Scientist: How does a small helical binder cover a site where greasy side chains lie among polar and charged ones? The target is a DUF4209 domain-containing protein from Nostocales.

Target sequence: MIIEIENQFYPNWILPTSTFHSETVSQVVKDAYEQQLTPDQIFVDKLMVLSKIEETLDNWKNKRNSNVEERFPILKEGMTAYLKEKYYLSISALIPQIEGLLKDAAKEVGLKGVICWKKLDNECLENAVNTLMEKWKEEIWINDKLVDLLNENFPKVIAYLYKEYDSEIDEENQLNRHGVCHGIQTNFGIATSSLRLILIIDRIIFFMADEK

Starting binder, 94 residues: MSAKEVIEEILDDLEKLIEEMKEEGNEKAEDFLDELDDIREDLEDADDDEDIDEVIDELKDLLEEVSEETKGDPAKQVYVITGVEHLIEAKRSL

Modelled complex:
Amino acid sequence: MIIEIENQFYPNWILPTSTFHSETVSQVVKDAYEQQLTPDQIFVDKLMVLSKIEETLDNWKNKRNSNVEERFPILKEGMTAYLKEKYYLSISALIPQIEGLLKDAAKEVGLKGVICWKKLDNECLENAVNTLMEKWKEEIWINDKLVDLLNENFPKVIAYLYKEYDSEIDEENQLNRHGVCHGIQTNFGIATSSLRLILIIDRIIFFMADEK
Amino acid sequence: MSAKEVIEEILDDLEKLIEEMKEEGNEKAEDFLDELDDIREDLEDADDDEDIDEVIDELKDLLEEVSEETKGDPAKQVYVITGVEHLIEAKRSL
């Protein structure tokens, strides 16, 4: 069930404001359902071609948040590598920033020491991200129903990224934080994995506060 | 972009969705278009940030209604998700 999030739940899992036009993504979703396209076909053939990565990078550069500003040189290198089709480099630069940004975001909303990041299984990490999402809802004026629509699958996406990597079961190139960071995977450098990390990072930065 | 410019983009984008709903025979689409037109008039008449904040609240309510009407249609829900993201951006810019 959780494994299918990367492959099947496009409308609800990540839609960064600066990366795609709604009409374009809507048509991609229609095509995927009508033509039974695989998620990789959708990402490679449709979303990567239509993405506005330069605009996304500009939005991150202009985010008025000191934690984002401190990480920006790393984020810029990871995004630049993506644009140059250097996916091993892009993924290697970006994947550590997800945990860092989540910790920054948790600290911003007063959850430092409340969430234990040390040894999380998928369920514990999902609950930690849910706790963060509940704090973000308290700080955003918009009602809970619409915020829940934005974030419905985000905790599961994070938990899937951080699941235990099993070389006997899991694909060699599956996007997996532990498999990449511990040097277990060597074929992880694919375009769709880099784009997924960019979308995850953009969602975290979107919810982080502007410091004024 | 100014909050007013962001809201105009939301309205243009949402109108595309509602027109599609109308072409498909959705019985609420005409009412949604009327609400959207009212919001455009209020935006055009807005003089200060308090007026814009009221427009944002009106647009939030329309997005909620459209979200309920398009529940179960992932392609249409994309418009709602994007609209909510931009609406939050507009609010933050005030």
């Amino acid at each position: 069930m959780i494994i299918e999030i990367e492959n099947q739940f496009y409308p609800n899992w990540i839609l960064p404001t600066s990366t795609f036009h709604s009409e374009t993504v809507s048509q991609v979703v229609k095509d995927a359902y009508e033509q039974q396209l695989t998620p990789d076909q959708i990402f490679v053939d449709k979303l990567m071609v239509l993405s506005k990565i330069e605009e996304t990078l500009d939005n991150w550069k202009n985010k008025r948040n000191s934690n984002v500003e401190e990480r920006f040189p790393i984020l810029k290198e990871g995004m630049t590598a993506y644009l140059k089709e250097k996916y091993y480099l892009s993924i290697s630069a970006l994947i550590p920033q997800i945990e860092g940004l989540l910790k920054d975001a948790a600290k911003e909303v007063g959850l430092k020491g409340v969430i234990c990041w040390k040894k999380l299984d998928n369920e514990c990490l999902e609950n930690a991200v849910n706790t963060l999402m509940e704090k973000w809802k308290e700080e955003i004026w918009i009602n809970d129903k619409l915020v829940d629509l934005l974030n419905e699958n985000f905790p599961k996406v994070i938990a899937y990224l951080y699941k235990e990597y099993d070389s006997e079961i899991d694909e060699e190139n599956q996007l997996n934080r532990h498999g990449v960071c511990h040097g277990i995977q060597t074929n992880f450098g694919i375009a769709t994995s880099s784009l997924r990390l960019i979308l995850i990072i953009d969602r975290i930065i979107f919810f982080m506060a502007d410091e004024k | 972009m100014s909050a007013k410019e962001v809201i105009e983009e939301i309205l243009d984008d949402l109108e595309k969705l509602i027109e599609e709903m109308k072409e498909e025979g959705n019985e609420k689409a005409e009412d949604f278009l009327d609400e959207l037109d009212d919001i455009r008039e209020d935006l055009e008449d807005a003089d200060d940030d308090e007026d814009i904040d009221e427009v944002i609240d009106e647009l939030k309510d329309l997005l909620e209604e459209v979200s309920e009407e398009t529940k179960g249609d992932p392609a249409k829900q994309v418009y709602v998700i994007t609209g909510v993201e931009h609406l939050i951006e507009a609010k933050r810019s005030l």

Colleague: It has to bury the greasy parts without stranding polar groups. All structures and binding effects here are computed, not measured.

Scientist: Take binder swaps A3T and A75V. A3 has no steady contact; A75, in helix 4, hydrogen-bonds through its backbone to target S26 and touches V29 and K30. What is your estimate for binding?

Colleague: Weaker, by this estimate, so the parent sequence, our best so far, stays. V75 loses the hydrogen bond and target V29. A branched side chain may sit poorly this close.

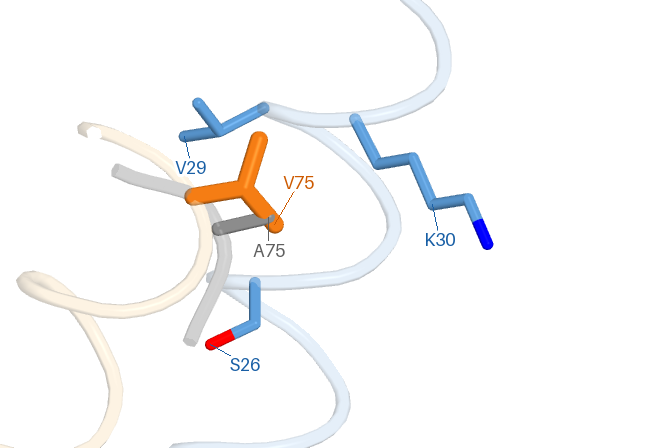
A75V beside target S26, V29 and K30, with the old side chain gray, the new orange and target residues blue. Each close-up shows one of several predicted models, with close polar atoms joined by dashes; a bond that most other predictions lack is treated as absent in the text.

Scientist: K60, in helix 3, rests against target W141 and I142; binder T82, in helix 4, meets target S22. Do K60E and T82I improve binding?

Colleague: Yes, predicted binding goes up, and both carry forward. E60 touches target I142 and L146, while I82 adds target L15 and V25. Binder E64 gains a salt bridge to target K145. Extra hydrophobic burial may help, though neither swap is isolated.

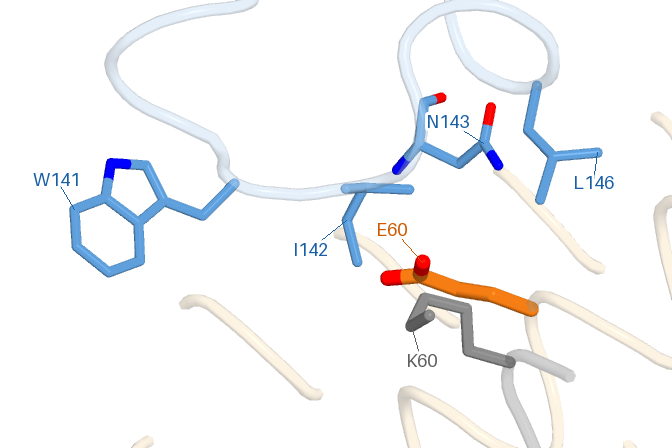
K60E beside target W141, I142, N143 and L146.

Scientist: In helix 3, L63 shares target L146 with E60, and E64 bonds to target N143 and K145. How do E60V, L63W and E64D affect the grip?

Colleague: They weaken the modelled grip greatly and are dropped. V60 loses target I142, W63 finds no steady partner, and D64 keeps the salt bridge but loses target N143, perhaps for lack of reach.

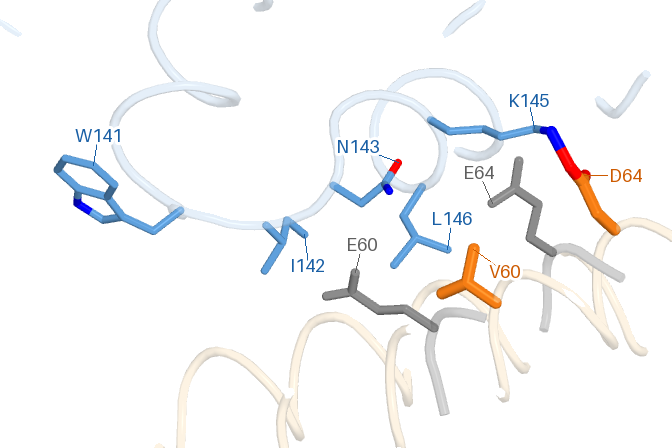
E60V and E64D beside target I142, N143, K145 and L146.

Scientist: Is the D49N, V84T, E85Q variant predicted to bind better? D49 is off the interface. In helix 4, V84 touches target L146 and L150; E85 touches target L150 and F206 and pairs with R203.

Colleague: Yes, predicted better, and it becomes the parent sequence. N49 stays clear, T84 and Q85 keep the packing, and a hydrogen bond to target R203 replaces the salt bridge. A neutral amide may be cheaper to bury here, but the swaps share the credit.

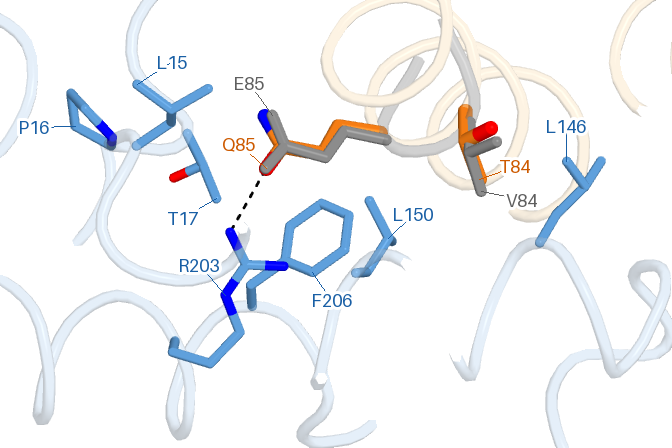
E85Q and V84T beside target L146, L150, R203 and F206.

Scientist: Along helix 4, V78 meets target V25, T84 meets target L146 and L150, and K91 meets target I142. Your estimate for V78I, T84I and K91I?

Colleague: Much weaker, by this estimate, so none is kept. No reliable binding arrangement emerges. Crowding is possible, but there are no contacts to judge by.

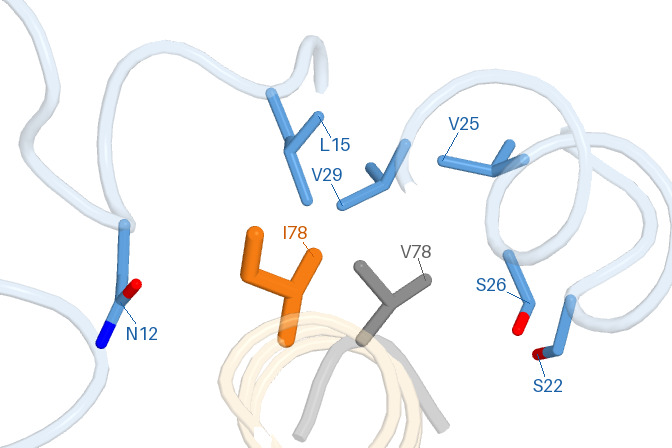
V78I overlaid on the parent pose, near target L15, S22, V25 and S26.

Scientist: Do E60I, E64D and L87W help? E60 touches target I142 and N143, E64 bonds to target N143 and K145, and L87, in helix 4, leans on target I142.

Colleague: No, predicted binding is far worse, and the parent sequence stands. The binder cannot be placed with confidence. Both variants containing E64D fare badly, but both also replace E60 and add a tryptophan, so the cause is unclear.

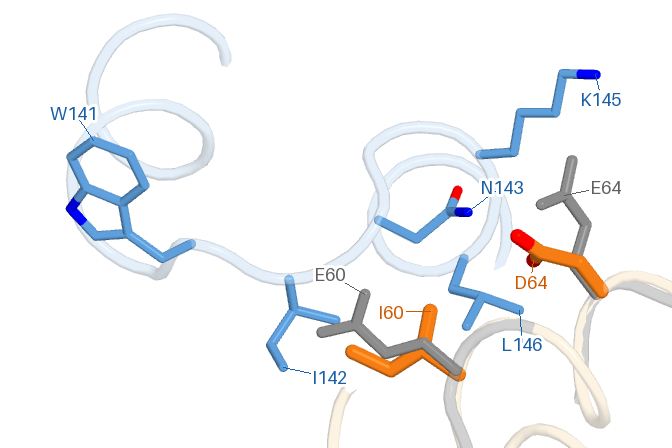
E60I and E64D overlaid on the parent pose, near target I142, N143 and K145.

Scientist: D13, in helix 1, hydrogen-bonds to target S22; binder E44, in helix 2, has no steady partner. Do D13E and E44D alter the grip?

Colleague: The predicted grip is essentially unchanged, so neither is kept. D44 stays clear. E13 reaches target H21 and the backbone of S22 and E23, without evident benefit.

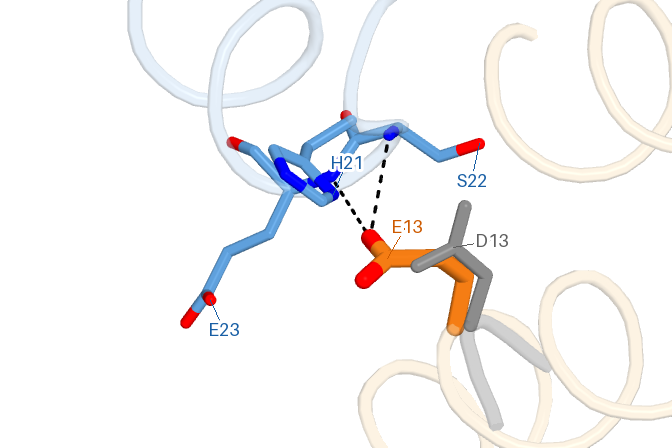
D13E beside target H21, S22 and E23.

Scientist: Is D13Q with Q77L predicted better? D13 holds target S22, and Q77, in helix 4, only grazes target L149.

Colleague: Yes, predicted better, and both join the parent sequence. Q13 makes the contacts glutamate does, without the charge, and binder E9 gains a hydrogen bond to target H21. L77 settles against target L149. Charge removal, leucine packing or both could be responsible.

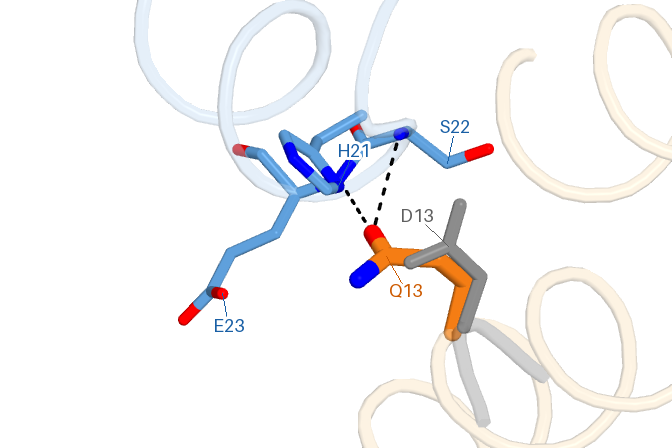
D13Q beside target H21, S22 and E23.

Scientist: Your estimate for D47E and H86K? D47 is in a loop off the interface; H86, in helix 4, brushes target T19 and F20.

Colleague: Binding is preserved, by this estimate, and neither is adopted. K86 hydrogen-bonds to the backbone of target F20, but binder L87 loses target I142, possibly offsetting that.

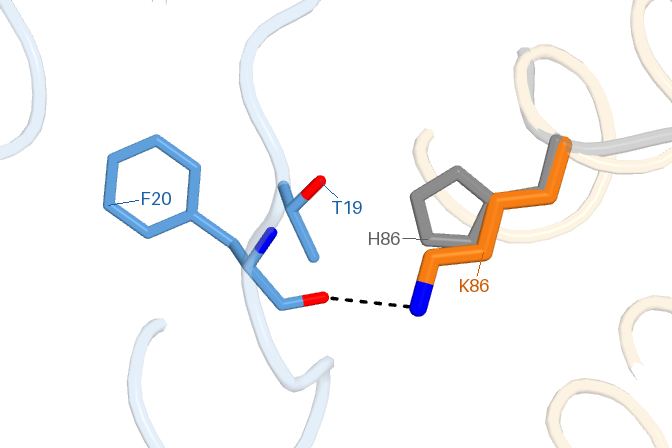
H86K beside target T19 and F20.

Scientist: E19, in helix 1, lacks a steady contact, and E89, in helix 4, lies against target F206. Do E19N and E89A improve binding?

Colleague: No, computed binding stays about the same, and the parent sequence remains. Neither new residue engages the target, suggesting that the E89 contact is dispensable.

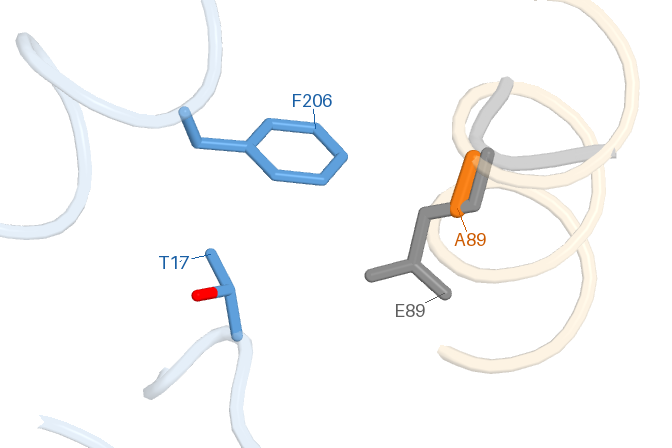
E89A beside target T17 and F206.

Scientist: What do L77F and H86N do to the grip? L77 covers target L149, while H86 skims target T19 and F20.

Colleague: They sharply weaken the predicted grip, leaving no trustworthy pose, and are discarded. Since position 86 tolerates lysine, I suspect the bulky ring at 77, though asparagine is not cleared.

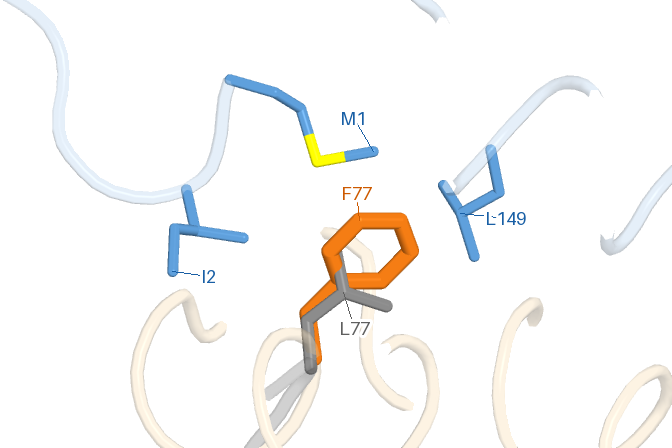
L77F overlaid on the parent pose, near target M1, I2 and L149.

Scientist: Is the M1S, Q13E, S67A variant predicted better? Binder M1 has no steady contact, Q13 bonds to the target backbone at S22 and E23, and S67, in helix 3, scarcely reaches target L149.

Colleague: No, predicted worse, so it is set aside. Contacts at 1 and 67 are unchanged. E13 keeps the backbone bonds but puts negative charge near target E23, and binder E9 loses its bond to target H21. Repulsion is plausible, and fits aspartate and glutamate performing alike here.

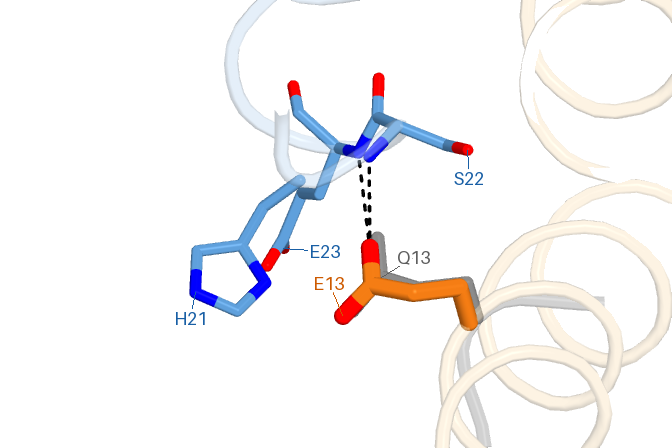
Q13E beside target H21, S22 and E23.

Scientist: T84 sits against target L146, and K91 against target I142. Your estimate for T84Y and K91Y?

Colleague: Far weaker, by this estimate, and neither stays. There is no dependable complex to inspect, but one or both rings may keep helix 4 from seating.

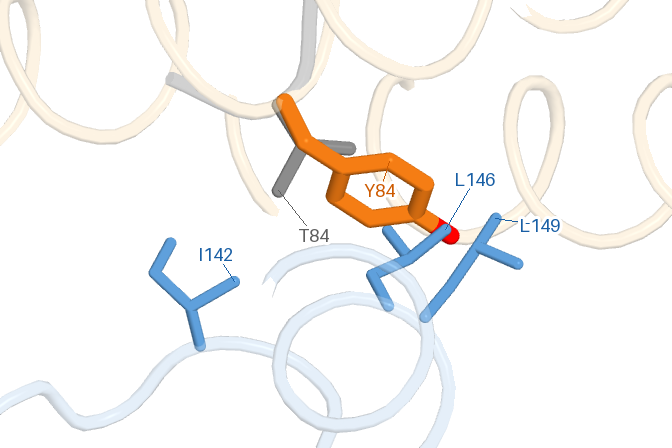
T84Y overlaid on the parent pose, near target I142, L146 and L149.

Scientist: Do V66I and S67A help? In helix 3, V66 has no steady target contact, and S67 just brushes target L149.

Colleague: No, expected binding stays about level, so the parent sequence holds. Their contacts are unchanged. This suggests S67A is mild and points further to Q13E in the earlier variant.

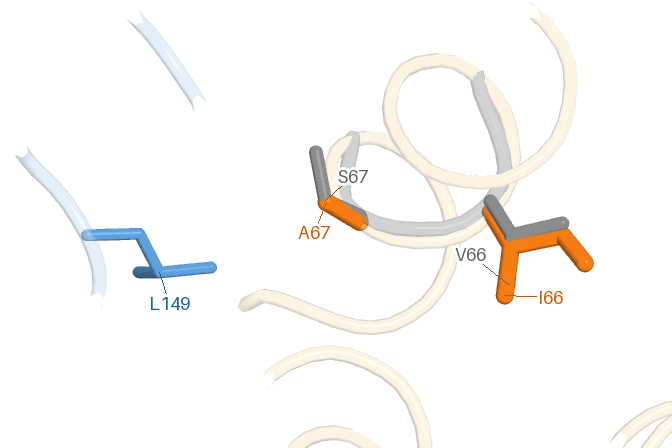
S67A and V66I beside target L149.

Scientist: E20, in helix 1, pairs with target K30. Binder A75 meets target S26, V29 and K30, and T84 meets target L146. How do E20L, A75E and T84I change the grip?

Colleague: They weaken it in the prediction and are dropped. L20 forfeits the salt bridge, and E75 loses target V29. I84 adds target L149 and L150, but binder Q85 loses its bond to target R203. Those losses may outweigh the added packing.

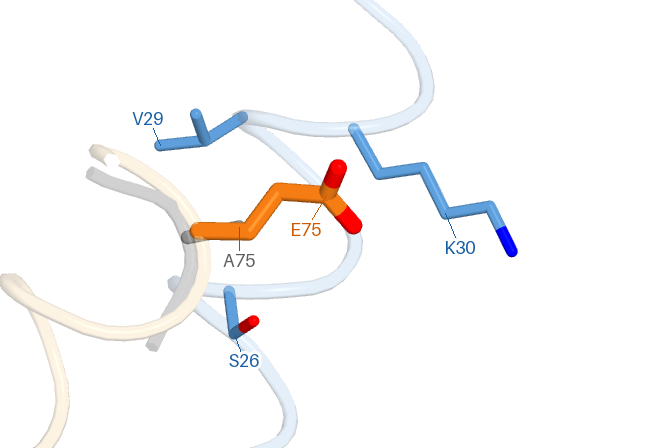
A75E beside target S26, V29 and K30.

Scientist: Is K16Q with E60H and E89D predicted better? K16, in helix 1, pairs with target E23. Binder E60 touches target I142 and L146 and bonds to the N143 backbone; binder E89 meets target F206.

Colleague: No, predicted worse, so nothing changes. Q16 trades the salt bridge for a hydrogen bond, H60 exchanges target L146 for W141, and D89 hardly reaches target F206. Because E89A is tolerated, the other two swaps seem likelier causes.

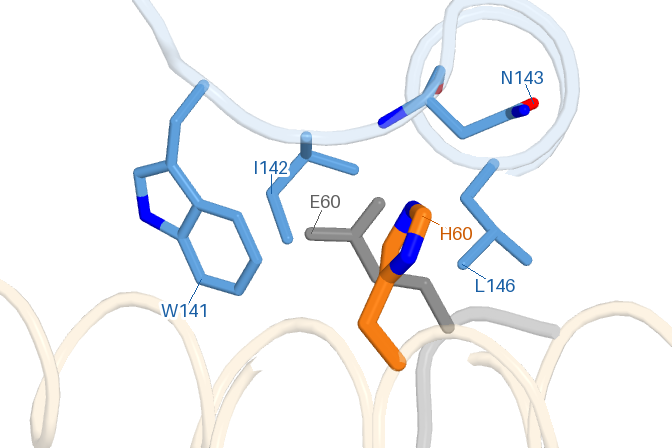
E60H beside target W141, I142, N143 and L146.

Scientist: V78 nestles against target I2, V25 and S26. Binder R92, late in helix 4, bonds to the target backbone at F206, F207 and M208, despite like-charged target K63 nearby. Your estimate for V78W and R92T?

Colleague: Much weaker, by this estimate, with no convincing pose, so both are rejected. Tryptophan may be too large, and threonine too short to replace arginine's bonds.

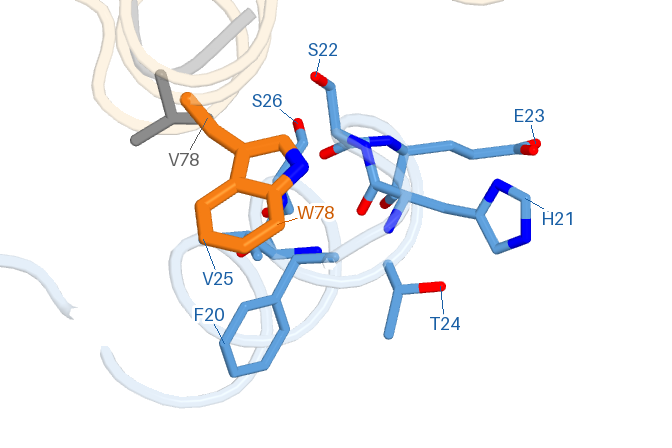
V78W overlaid on the parent pose, near target S22, V25 and S26.

Scientist: Which design is best overall?

Colleague: The one carrying D13Q, K60E, Q77L, T82I, V84T and E85Q, plus D49N off the interface. It is predicted to bind far better than the start, with a confidently modelled interface.

Final sequence: MSAKEVIEEILDQLEKLIEEMKEEGNEKAEDFLDELDDIREDLEDADDNEDIDEVIDELEDLLEEVSEETKGDPAKLVYVIIGTQHLIEAKRSL

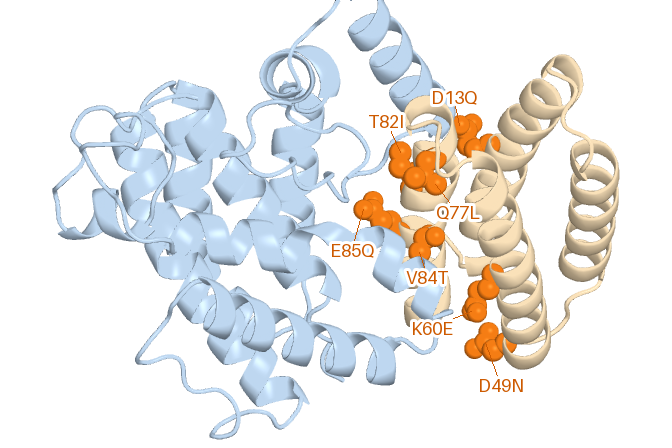
The final complex, with the target pale blue, the binder pale orange and side chains that differ from the start as orange spheres.

Scientist: So what does this target want?

Colleague: The predictions favor a helix 4 of moderately sized aliphatic side chains: L77 and I81 on target L149, V78 and I82 on target V25, and L87 and I88 on target I142. Among them fit a small A75, a compact T84, a neutral Q85 facing target R203, and a long R92 reaching the target backbone.

Around that core, they favor neutral Q13 near target E23, glutamates at 60 and 64 by target N143, and salt bridges from binder K16, E20 and E64 to target E23, K30 and K145 respectively. They disfavor giving up those polar links, and every variant adding phenylalanine, tyrosine or tryptophan fares far worse. Since the swaps come in groups, each single-position preference remains an inference.